Student: A phenylalanine in a loop stands out at this site, among histidines and acidic residues. It belongs to the BAH domain of the Drosophila histone-lysine N-methyltransferase ash1, and the binder is an antibody Fv.

Target: KVLPTKKHTYETIGAIDYQECDIFRVEHLWKNELGKRFIFGHHFLRPHETFHEPSRRFYPNEVVRVSLYEVVPIELVIGRCWVLDRTTFCKGRPMECNDEDHCYICELRVDKTARFFSKAK

Starting design: VH: EVQLVESGGGLVKPGGSLRLSCAASGFIVLSKHMHWVRQTPEKRLEWVATISPYEGKTYFPDSVKGRFTISRDNAKNSLYLQMNSLRAEDTAVYYCARDSNSISMFTPYRITVWGQGTTVTVSS VL: DIVMTQTPLSLSVTPGQPASISCKSSQRLQESDGPSLLNWYLQKPGQSPQLLIYYASQRYSGVPDRFSGSGSGTDFTLKISRVEAEDVGVYYCMQALQLPLTFGGGTKVEIK

The two are predicted to dock like this:
């Protein structure tokens, strides 16, 4: 049921709006017994979805990595996006990334309670 | 831009049934925890139902469990509350509500978008 | 079920003056030293509720900084540093620690 995929992609899910969509890292594609296709991977959280200290500052397009894995119907994918560390983002966008593409910065990860932050690596 | 619009409220006799609808725009209902919350005539807020994203696990308080069902229609991007065996104490304004949480196993709930509400009156 | 108790039931405030609303829960709203799972909502006259504060102290997007939340364990407070006419309505706390999700009884805030 797991389709052979070797690359990670980042996708926007559930809404076209830059601020309303969910950001997802796709690790695998798979198909159920009925032929319905799904993506498997994990979400990113927006800063307001975490329990951060009030004084903590985030970039406007920053997201936080969390290892909460999900199976999502492929039909909910809106489009490709890019999730970059700050160093890569500051060097300029990847050649494949258009001005219209969503581009996010990810520096941090948070635990499953959305409370304890660490460097994303 | 994100909107929730409820419909289907009305007057119903005790023991009756009613189906509430919630049309969503600006996001896909399947991708979020969705709730129904009611406000009694005394202005108390009571949680009534939750459906999780994707797989769609459902949760209810004991007061409505077995009588109410929550569901979605992905093609219409809509949420529903089926209410059976209605009682006078079910009289309330029913709100459709979206949680910010799109992770099916993540539990800290935060209701961020509410519809305008639809009124259900259960009376002889 | 976790019982949420709000005080006062109503509050009449001179414009520009501070207001403080208390919410107490029948049990702790956090595990160990984890986040306090307590939200505050405002329902303005004729409107549906809107989120003000989540996790006891975090302001939701677009909420003015005159609103602040504090507290832990079982005792929580919402403060408005300078009440404005637009702040009139009923304020509710809600616990998100466990199902069933439960709300406080509400505190009506009026301008005198």
């Amino acid at each position: 049921k797991v389709l052979p995929t070797k690359k990670h992609t980042y996708e926007t899910i559930g809404a076209i709006d830059y601020q309303e969509c969910d950001i997802f890292r796709v690790e695998h594609l798979w198909k159920n017994e009925l032929g319905k296709r799904f993506i498997f991977g994990h979400h990113f959280l927006r800063p307001h979805e975490t329990f951060h200290e009030p004084s903590r500052r985030f970039y406007p397009n920053e997201v936080v990595r969390v290892s909460l894995y999900e199976v999502v119907p492929i039909e909910l994918v809106i489009g490709r996006c890019w999730v970059l560390d700050r160093t890569t983002f500051c060097k300029g966008r990847p050649m494949e990334c258009n001005d219209e593409d969503h581009c996010y910065i990810c520096e941090l990860r948070v635990d499953k309670t959305a409370r304890f932050f660490s460097k994303a690596k | 831009e994100v909107q929730l619009v409820e419909s289907g409220g009305g007057l119903v006799k005790p023991g009756g049934s009613l189906r509430l609808s919630c049309a969503a725009s600006g996001f896909i209902v399947l991708s979020k925890h969705m709730h129904w919350v009611r406000q009694t005539p005394e202005k108390r807020l009571e949680w009534v139902a939750t459906i999780s994203p994707y797989e769609g696990k459902t949760y209810f308080p004991d007061s409505v469990k077995g009588r109410f069902t929550i569901s979605r229609d992905n093609a219409k991007n809509s949420l529903y509350l089926q209410m059976n065996s209605l009682r006078a104490e079910d009289t309330a304004v029913y709100y459709c509500a979206r949680d910010s949480n799109s992770i099916s196993m993540f539990t800290p709930y935060r209701i961020t978008v509410w519809g305008q509400g639809t009124t259900v009156t259960v009376s002889s | 079920d976790i019982v949420m108790t709000q005080t006062p039931l109503s509050l009449s405030v001179t414009p520009g003056q501070p207001a403080s609303i208390s919410c107490k829960s029948s049990q702790r709203l956090q595990e160990s030293d984890g986040p306090s799972l307590l939200n505050w909502y405002l329902q303005k006259p004729g409107q549906s509720p809107q989120l003000l504060i989540y996790y006891a102290s975090q302001r939701y997007s677009g909420v003015p900084d005159r609103f602040s939340g504090s507290g832990s364990g079982t005792d929580f407070t919402l403060k408005i540093s300078r009440v404005e006419a637009e702040d009139v309505g009923v304020y509710y706390c809600m616990q998100a620690l466990q199902l069933p999700l439960t709300f406080g009884g509400g505190t009506k805030v009026e301008i005198k």

How do they meet?

Tutor: Every structure and outcome here is a prediction, with no binding measurements behind it. Numbering is sequential along each chain; H: and L: mark the heavy and light chains, and target residues have no prefix. The light chain covers that phenylalanine, F51. The heavy chain meets acidic E20, D22 and E70 and hydrophobic L68 and L76. Each mutant is compared with the parent sequence, the best design so far.

Student: What happens with S to R at position H:104, P to E at L:35, Y to I at L:55 and Q to V at L:58?

Tutor: Predicted affinity falls sharply. In the parent sequence, H:S104 hydrogen-bonds to E70 and all three light-chain residues rest against F51. Disturbing that cluster may be costly, but the mutant has no reliable pose to confirm it.

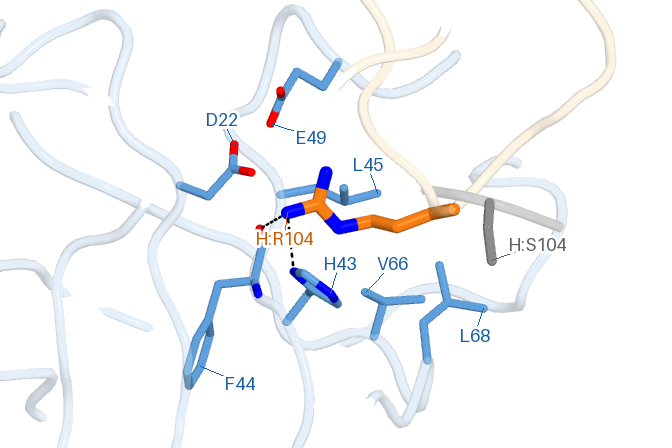
S to R at position H:104 near D22, E49 and L68, with the old binder laid onto the new pose, the old side chain gray, the new orange and target residues blue. These views use one predicted model apiece and draw its polar contacts as dashes; a bond that most other predictions lack is treated as absent in the text.

Student: And Y to K at position H:54, I to L at H:103 and Y to R at L:54?

Tutor: It ranks about the same. As the pose shifts, H:K54 trades packing on E70, V72 and L76 for a salt bridge to E70 and a bond to the V71 backbone. H:L103 moves to D22, which loses its bridge to H:K32, and L:R54 touches H48 without the old hydrogen bond. Gains and losses seem to cancel.

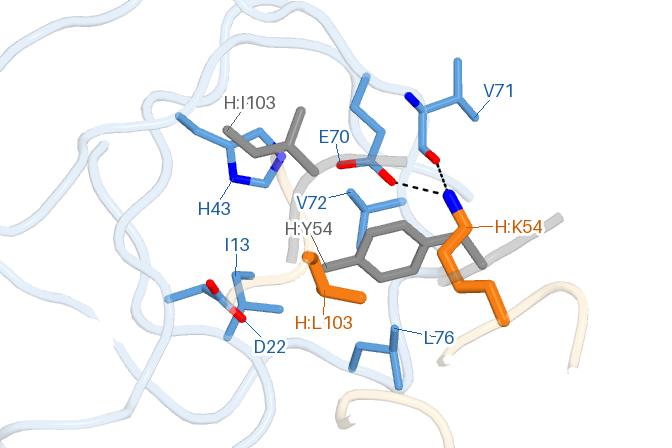
Y to K at position H:54 and I to L at H:103, with D22, H43, E70 and V71.

Student: What about K to R at position H:32, S to T at H:104 and P to G at H:108?

Tutor: Predicted affinity holds level. In CDR-H1, H:R32 keeps the D22 salt bridge, and its broader charged group adds a bond to the E20 backbone. H:T104 loses serine's bonds to E70, perhaps offsetting that. Neither residue at H:108 makes lasting contact.

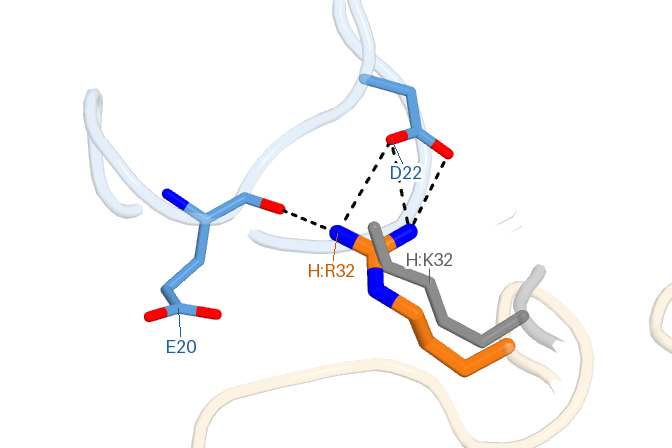
K to R at position H:32, with E20 and D22.

Student: Suppose K to R at position H:32 comes with R to Q at H:110 and Y to F at L:60?

Tutor: That mutant ranks worse. H:R32 behaves as before, but H:Q110 holds only the backbone of H48, where arginine also bonds to the side chain. L:F60 loses a faint H48 contact, and H:E55 comes near the like-charged E70. A looser hold on H48 may contribute.

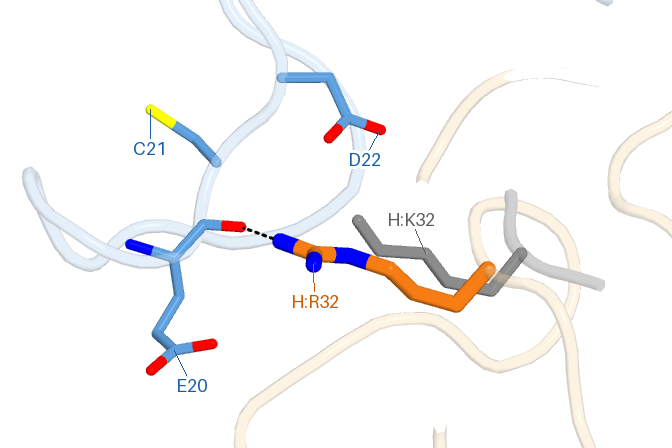
K to R at position H:32, with E20, C21 and D22.

Student: How about K to R at position H:32, Y to I at H:54, S to K at H:104 and Y to T at L:54?

Tutor: The ranking hardly moves. In a shifted pose, H:K104 leaves E70 to bridge D22 and E49, lying along H43, L45 and L68. That suits lysine's greasy stem and charged tip. However, H:R32 lacks the D22 bridge, H:I54 packs only on P73 and L76, and L:T54 lets go of H48.

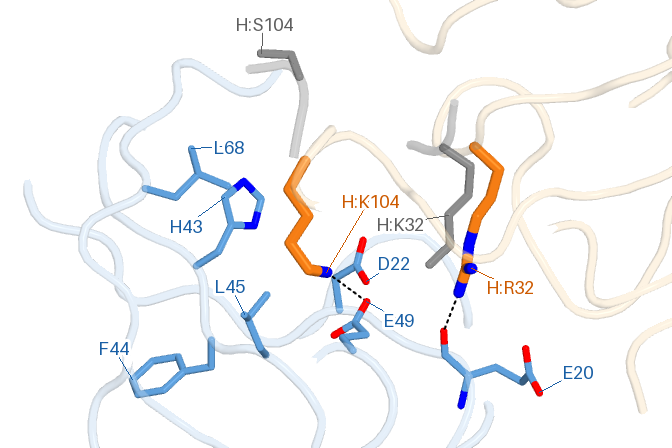
S to K at position H:104 and K to R at H:32, with E20, D22, H43 and E49.

Student: What comes of I to T at position H:103, M to G at H:105, R to K at H:110 and P to D at L:35?

Tutor: Predicted affinity is about unchanged. H:T103 still sits against H43 and L68, H:K110 keeps both H48 bonds, and L:D35 stays on F51 while its backbone bonds to R115. H:G105 gives up most of methionine's L68 contact, which appears tolerable in this combination.

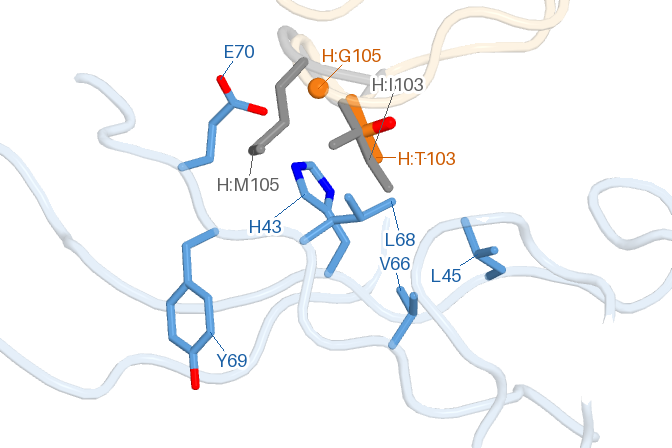
I to T at position H:103 and M to G at H:105, with H43, L45 and L68.

Student: And I to L at position H:103, R to Q at H:110 and S to T at L:36?

Tutor: This ranks far worse, and its placement is uncertain. The original residues pack on H43 and L68, bond to H48 and graze F51, respectively. Glutamine at H:110 again accompanies a decline, making it a suspect, though it is not isolated.

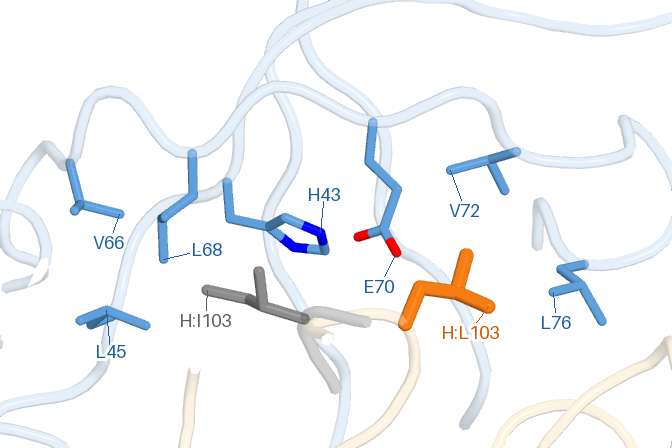
I to L at position H:103, with H43, L45, L68 and E70.

Student: Take S to K at position H:102, F to E at H:106 and Y to F at L:54.

Tutor: The mutant roughly ties with the parent sequence. H:K102 replaces a hydrogen bond to D22 with salt bridges to D22 and E49, plus packing on H43 and L45. Possibly balancing this, H:E106 abandons L68 and A114, L:F54 lacks the hydroxyl for bonding to H48, and H:S104 loses its E70 bonds.

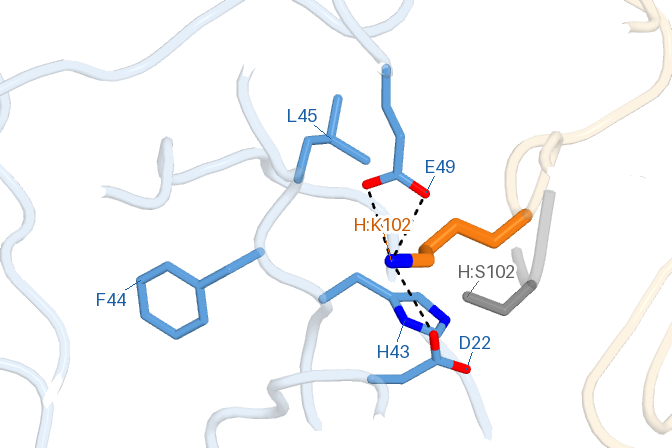
S to K at position H:102, with D22, H43, L45 and E49.

Student: What of F to H at position H:27, Y to F at H:54 and Q to N at L:58?

Tutor: A large fall in predicted affinity follows. In the parent sequence, H:F27 brushes G14 and A15, H:Y54 lies on E70, V72 and L76, and L:Q58 touches F51 and bonds to the H52 backbone. Without a trustworthy new pose, contacts cannot explain why such modest substitutions cost so much.

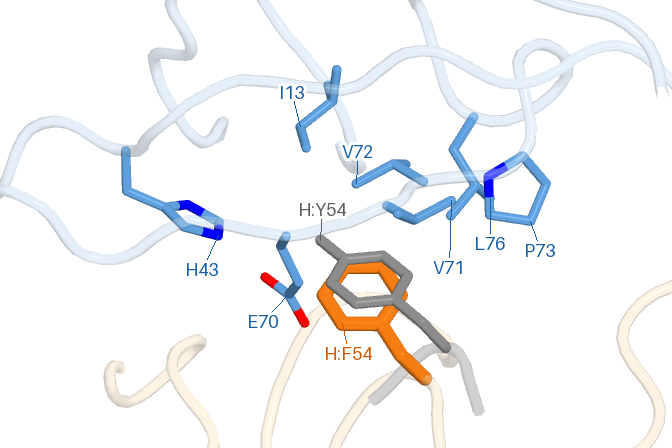
Y to F at position H:54, with E70, V72, P73 and L76.

Student: And S to Q at position H:31, S to I at H:102 and Q to T at L:58?

Tutor: It ranks far worse, with no dependable binding geometry. Isoleucine cannot reproduce the serine hydroxyl's bond to D22, threonine may be too short to reach H52, and glutamine adds bulk where H:S31 skims G14, D22 and L76. Any of these could matter.

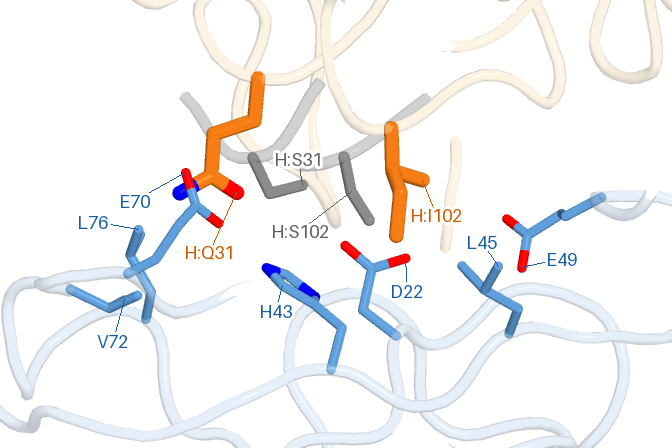
S to I at position H:102 and S to Q at H:31, with D22, H43, E49 and L76.

Student: How do L to G at position H:30, I to T at H:103 and F to L at H:106 fare?

Tutor: Predicted affinity rises, and this becomes the parent sequence. H:G30 nearly releases L76, H:T103 keeps H43 and L68, and H:L106 packs on L45 and L68 instead of L68 and A114. H:Y54 gains H43 and P73. Smaller side chains may let the loops settle more closely, but no single mutation can take the credit.

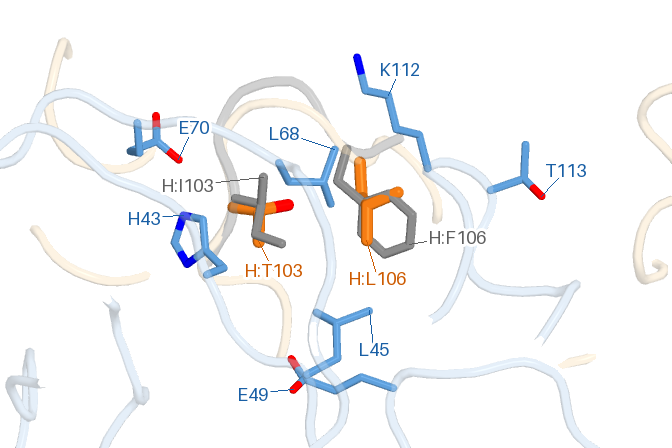
I to T at position H:103 and F to L at H:106, with H43, L45 and L68.

Student: From there, what about K to R at position H:32, E to L at H:55, R to K at H:110 and L to Y at L:37?

Tutor: There is no clear change in rank. H:R32 adds its E20 backbone bond, H:L55 finds F38, H:K110 retains the H48 backbone, and L:Y37 stays unengaged. Meanwhile H:M105 and H:L106 slip off L68, which may cancel the gains.

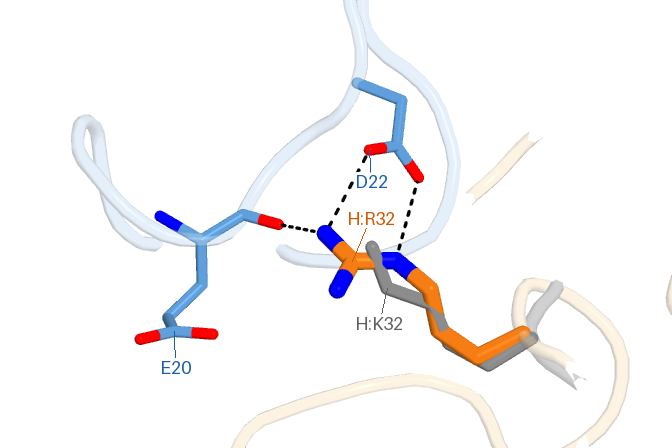
K to R at position H:32, beside E20 and D22.

Student: And P to Y at position H:108, P to D at L:35 and Q to N at L:58?

Tutor: Predicted affinity stays about level. H:Y108 brings a new aromatic contact to F51, and L:D35 packs there as proline does. The shorter L:N58 misses the H52 backbone, so losing that bond is not always damaging.

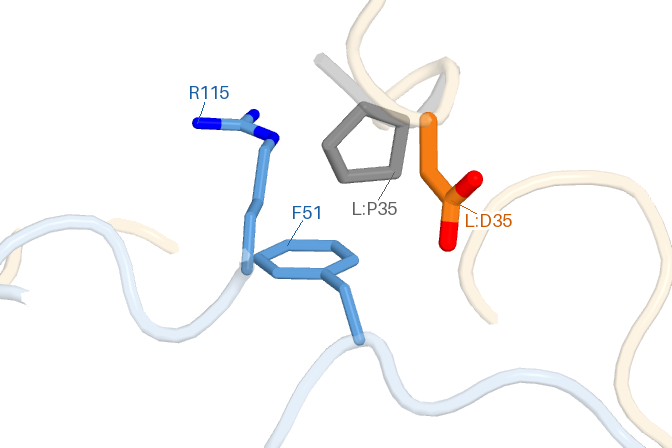
P to D at position L:35, with F51 and R115.

Student: What follows from S to K at position H:104, R to H at H:110 and Q to W at L:58?

Tutor: The mutant ranks worse. This time H:K104 bridges E70 and bonds to the Y69 backbone, H:H110 keeps the H48 backbone bond, and L:W58 leans on H52 instead of bonding to it. The pose shifts and H:K32 loses its D22 bridge, so the new contacts may come at the expense of overall fit.

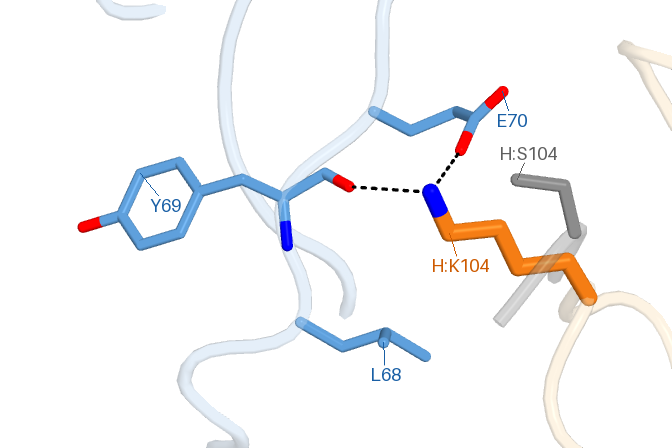
S to K at position H:104, with L68, Y69 and E70.

Student: Consider K to R at position H:32, P to Y at H:108, P to D at L:35 and Q to R at L:58.

Tutor: It ranks slightly better and becomes the parent sequence. H:R32 holds D22 and adds the E20 backbone, H:Y108 gains F51 and a bond to R115, and L:D35 remains on F51. L:R58 preserves the H52 bond. Only the two arginines distinguish this from the earlier H:Y108 mutant, suggesting that one or both help.

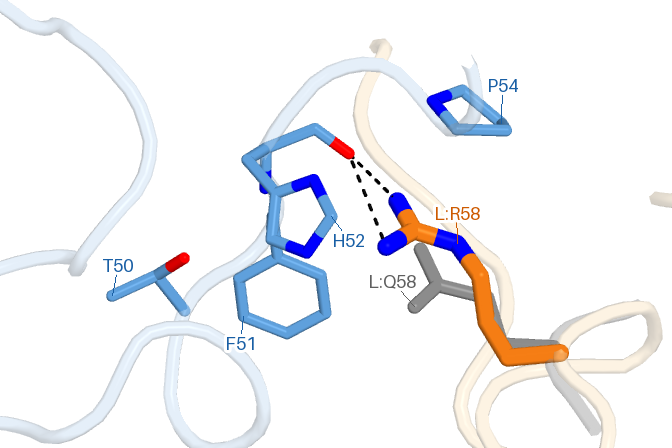
Q to R at position L:58, with T50, F51, H52 and P54.

Student: What about G to S at position H:30, T to K at H:103 and D to W at L:35?

Tutor: Predicted affinity rises slightly, and all three are carried forward. Where threonine touches H43, H:K103 stretches along H43, L45 and L68 to bridge D22 and E49, while H:R32 moves its salt bridge to E20. L:W35 keeps the F51 packing and adds a bond to its backbone. H:S30, like glycine, only grazes L76, so the other two seem likelier contributors.

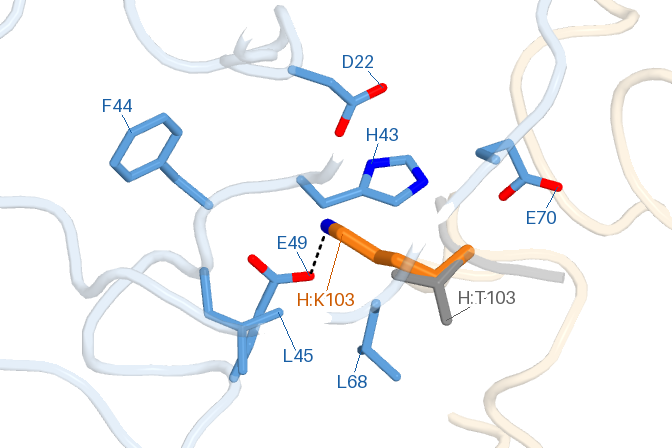
T to K at position H:103, with D22, H43, L45, E49 and L68.

Student: And Y to L at position H:54, K to D at H:103 and R to L at H:110?

Tutor: Predicted affinity falls steeply, and no convincing pose emerges. Aspartate would put negative charge near D22 and E49, leucine at H:110 cannot make arginine's bonds to H48, and H:54 loses its broadly packed ring. All are plausible causes.

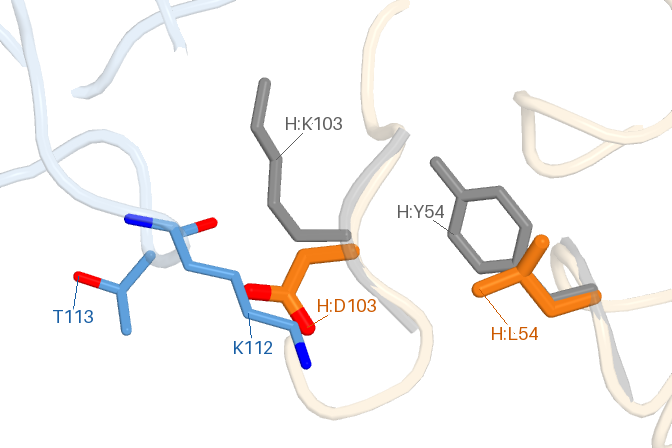
K to D at position H:103 and Y to L at H:54, with K112 and T113, the old binder laid onto the new pose.

Student: How about R to Y at position H:98, S to K at H:100 and S to Y at H:104?

Tutor: That ranks far worse. H:K100 gains a salt bridge to E20, but H:Y98 reduces its own to a hydrogen bond, and H:R32 loses its bridge too. H:Y104 presses on E70 without serine's bonds, while H:Y54 loses H43 and E70, perhaps through crowding.

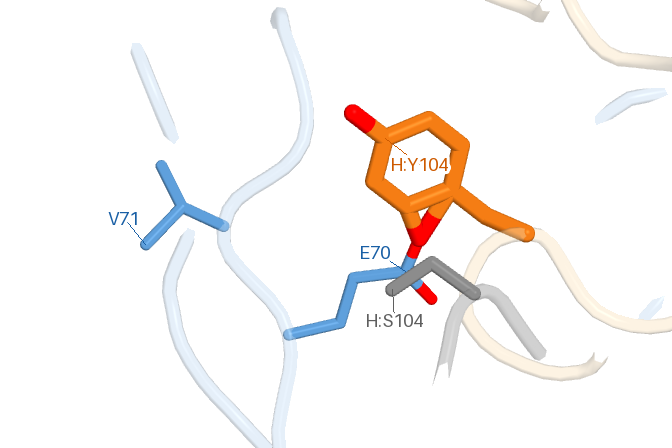
S to Y at position H:104, with E70 and V71.

Student: Which design is best overall?

Tutor: The one carrying H:S30, H:R32, H:K103, H:L106, H:Y108, L:W35 and L:R58. It ranks far better than the start, with a confidently predicted interface.

Its sequence: VH: EVQLVESGGGLVKPGGSLRLSCAASGFIVSSRHMHWVRQTPEKRLEWVATISPYEGKTYFPDSVKGRFTISRDNAKNSLYLQMNSLRAEDTAVYYCARDSNSKSMLTYYRITVWGQGTTVTVSS VL: DIVMTQTPLSLSVTPGQPASISCKSSQRLQESDGWSLLNWYLQKPGQSPQLLIYYASRRYSGVPDRFSGSGSGTDFTLKISRVEAEDVGVYYCMQALQLPLTFGGGTKVEIK

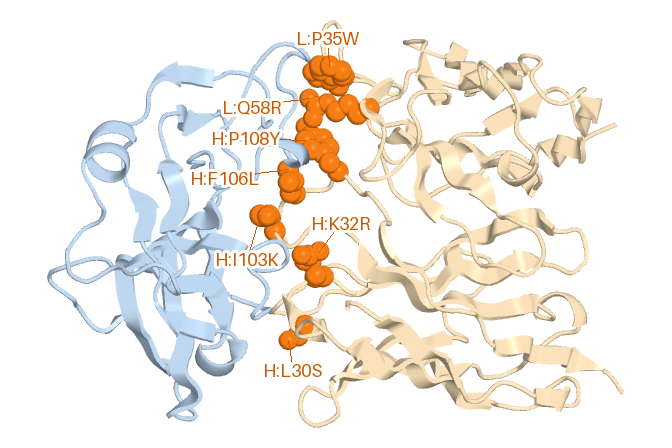
The whole final complex, with the target pale blue, the binder pale orange and side chains that differ from the start as orange spheres.

Student: So what does this target want from a binder?

Tutor: The predictions favor positive charge facing its acids: arginines at H:32 and H:98 for E20, and lysine at H:103 between D22 and E49. Lysines reaching that pair from H:102 or H:104 only break even in mutants that lose other contacts. Small serines suit those positions, bonding to D22 and E70.

They also favor aromatic rings around F51, at H:108, L:35 and L:55, with H:Y54 and H:I28 covering L76. Arginine or lysine at H:110 suits H48, and a long hydrogen-bond donor at L:58 suits the H52 backbone. Because the mutations come in groups, the warnings are inferences: avoid an acid at H:103, an uncharged residue at H:98 or H:110, a bulky ring at H:104, and stripping several partners from F51 at once.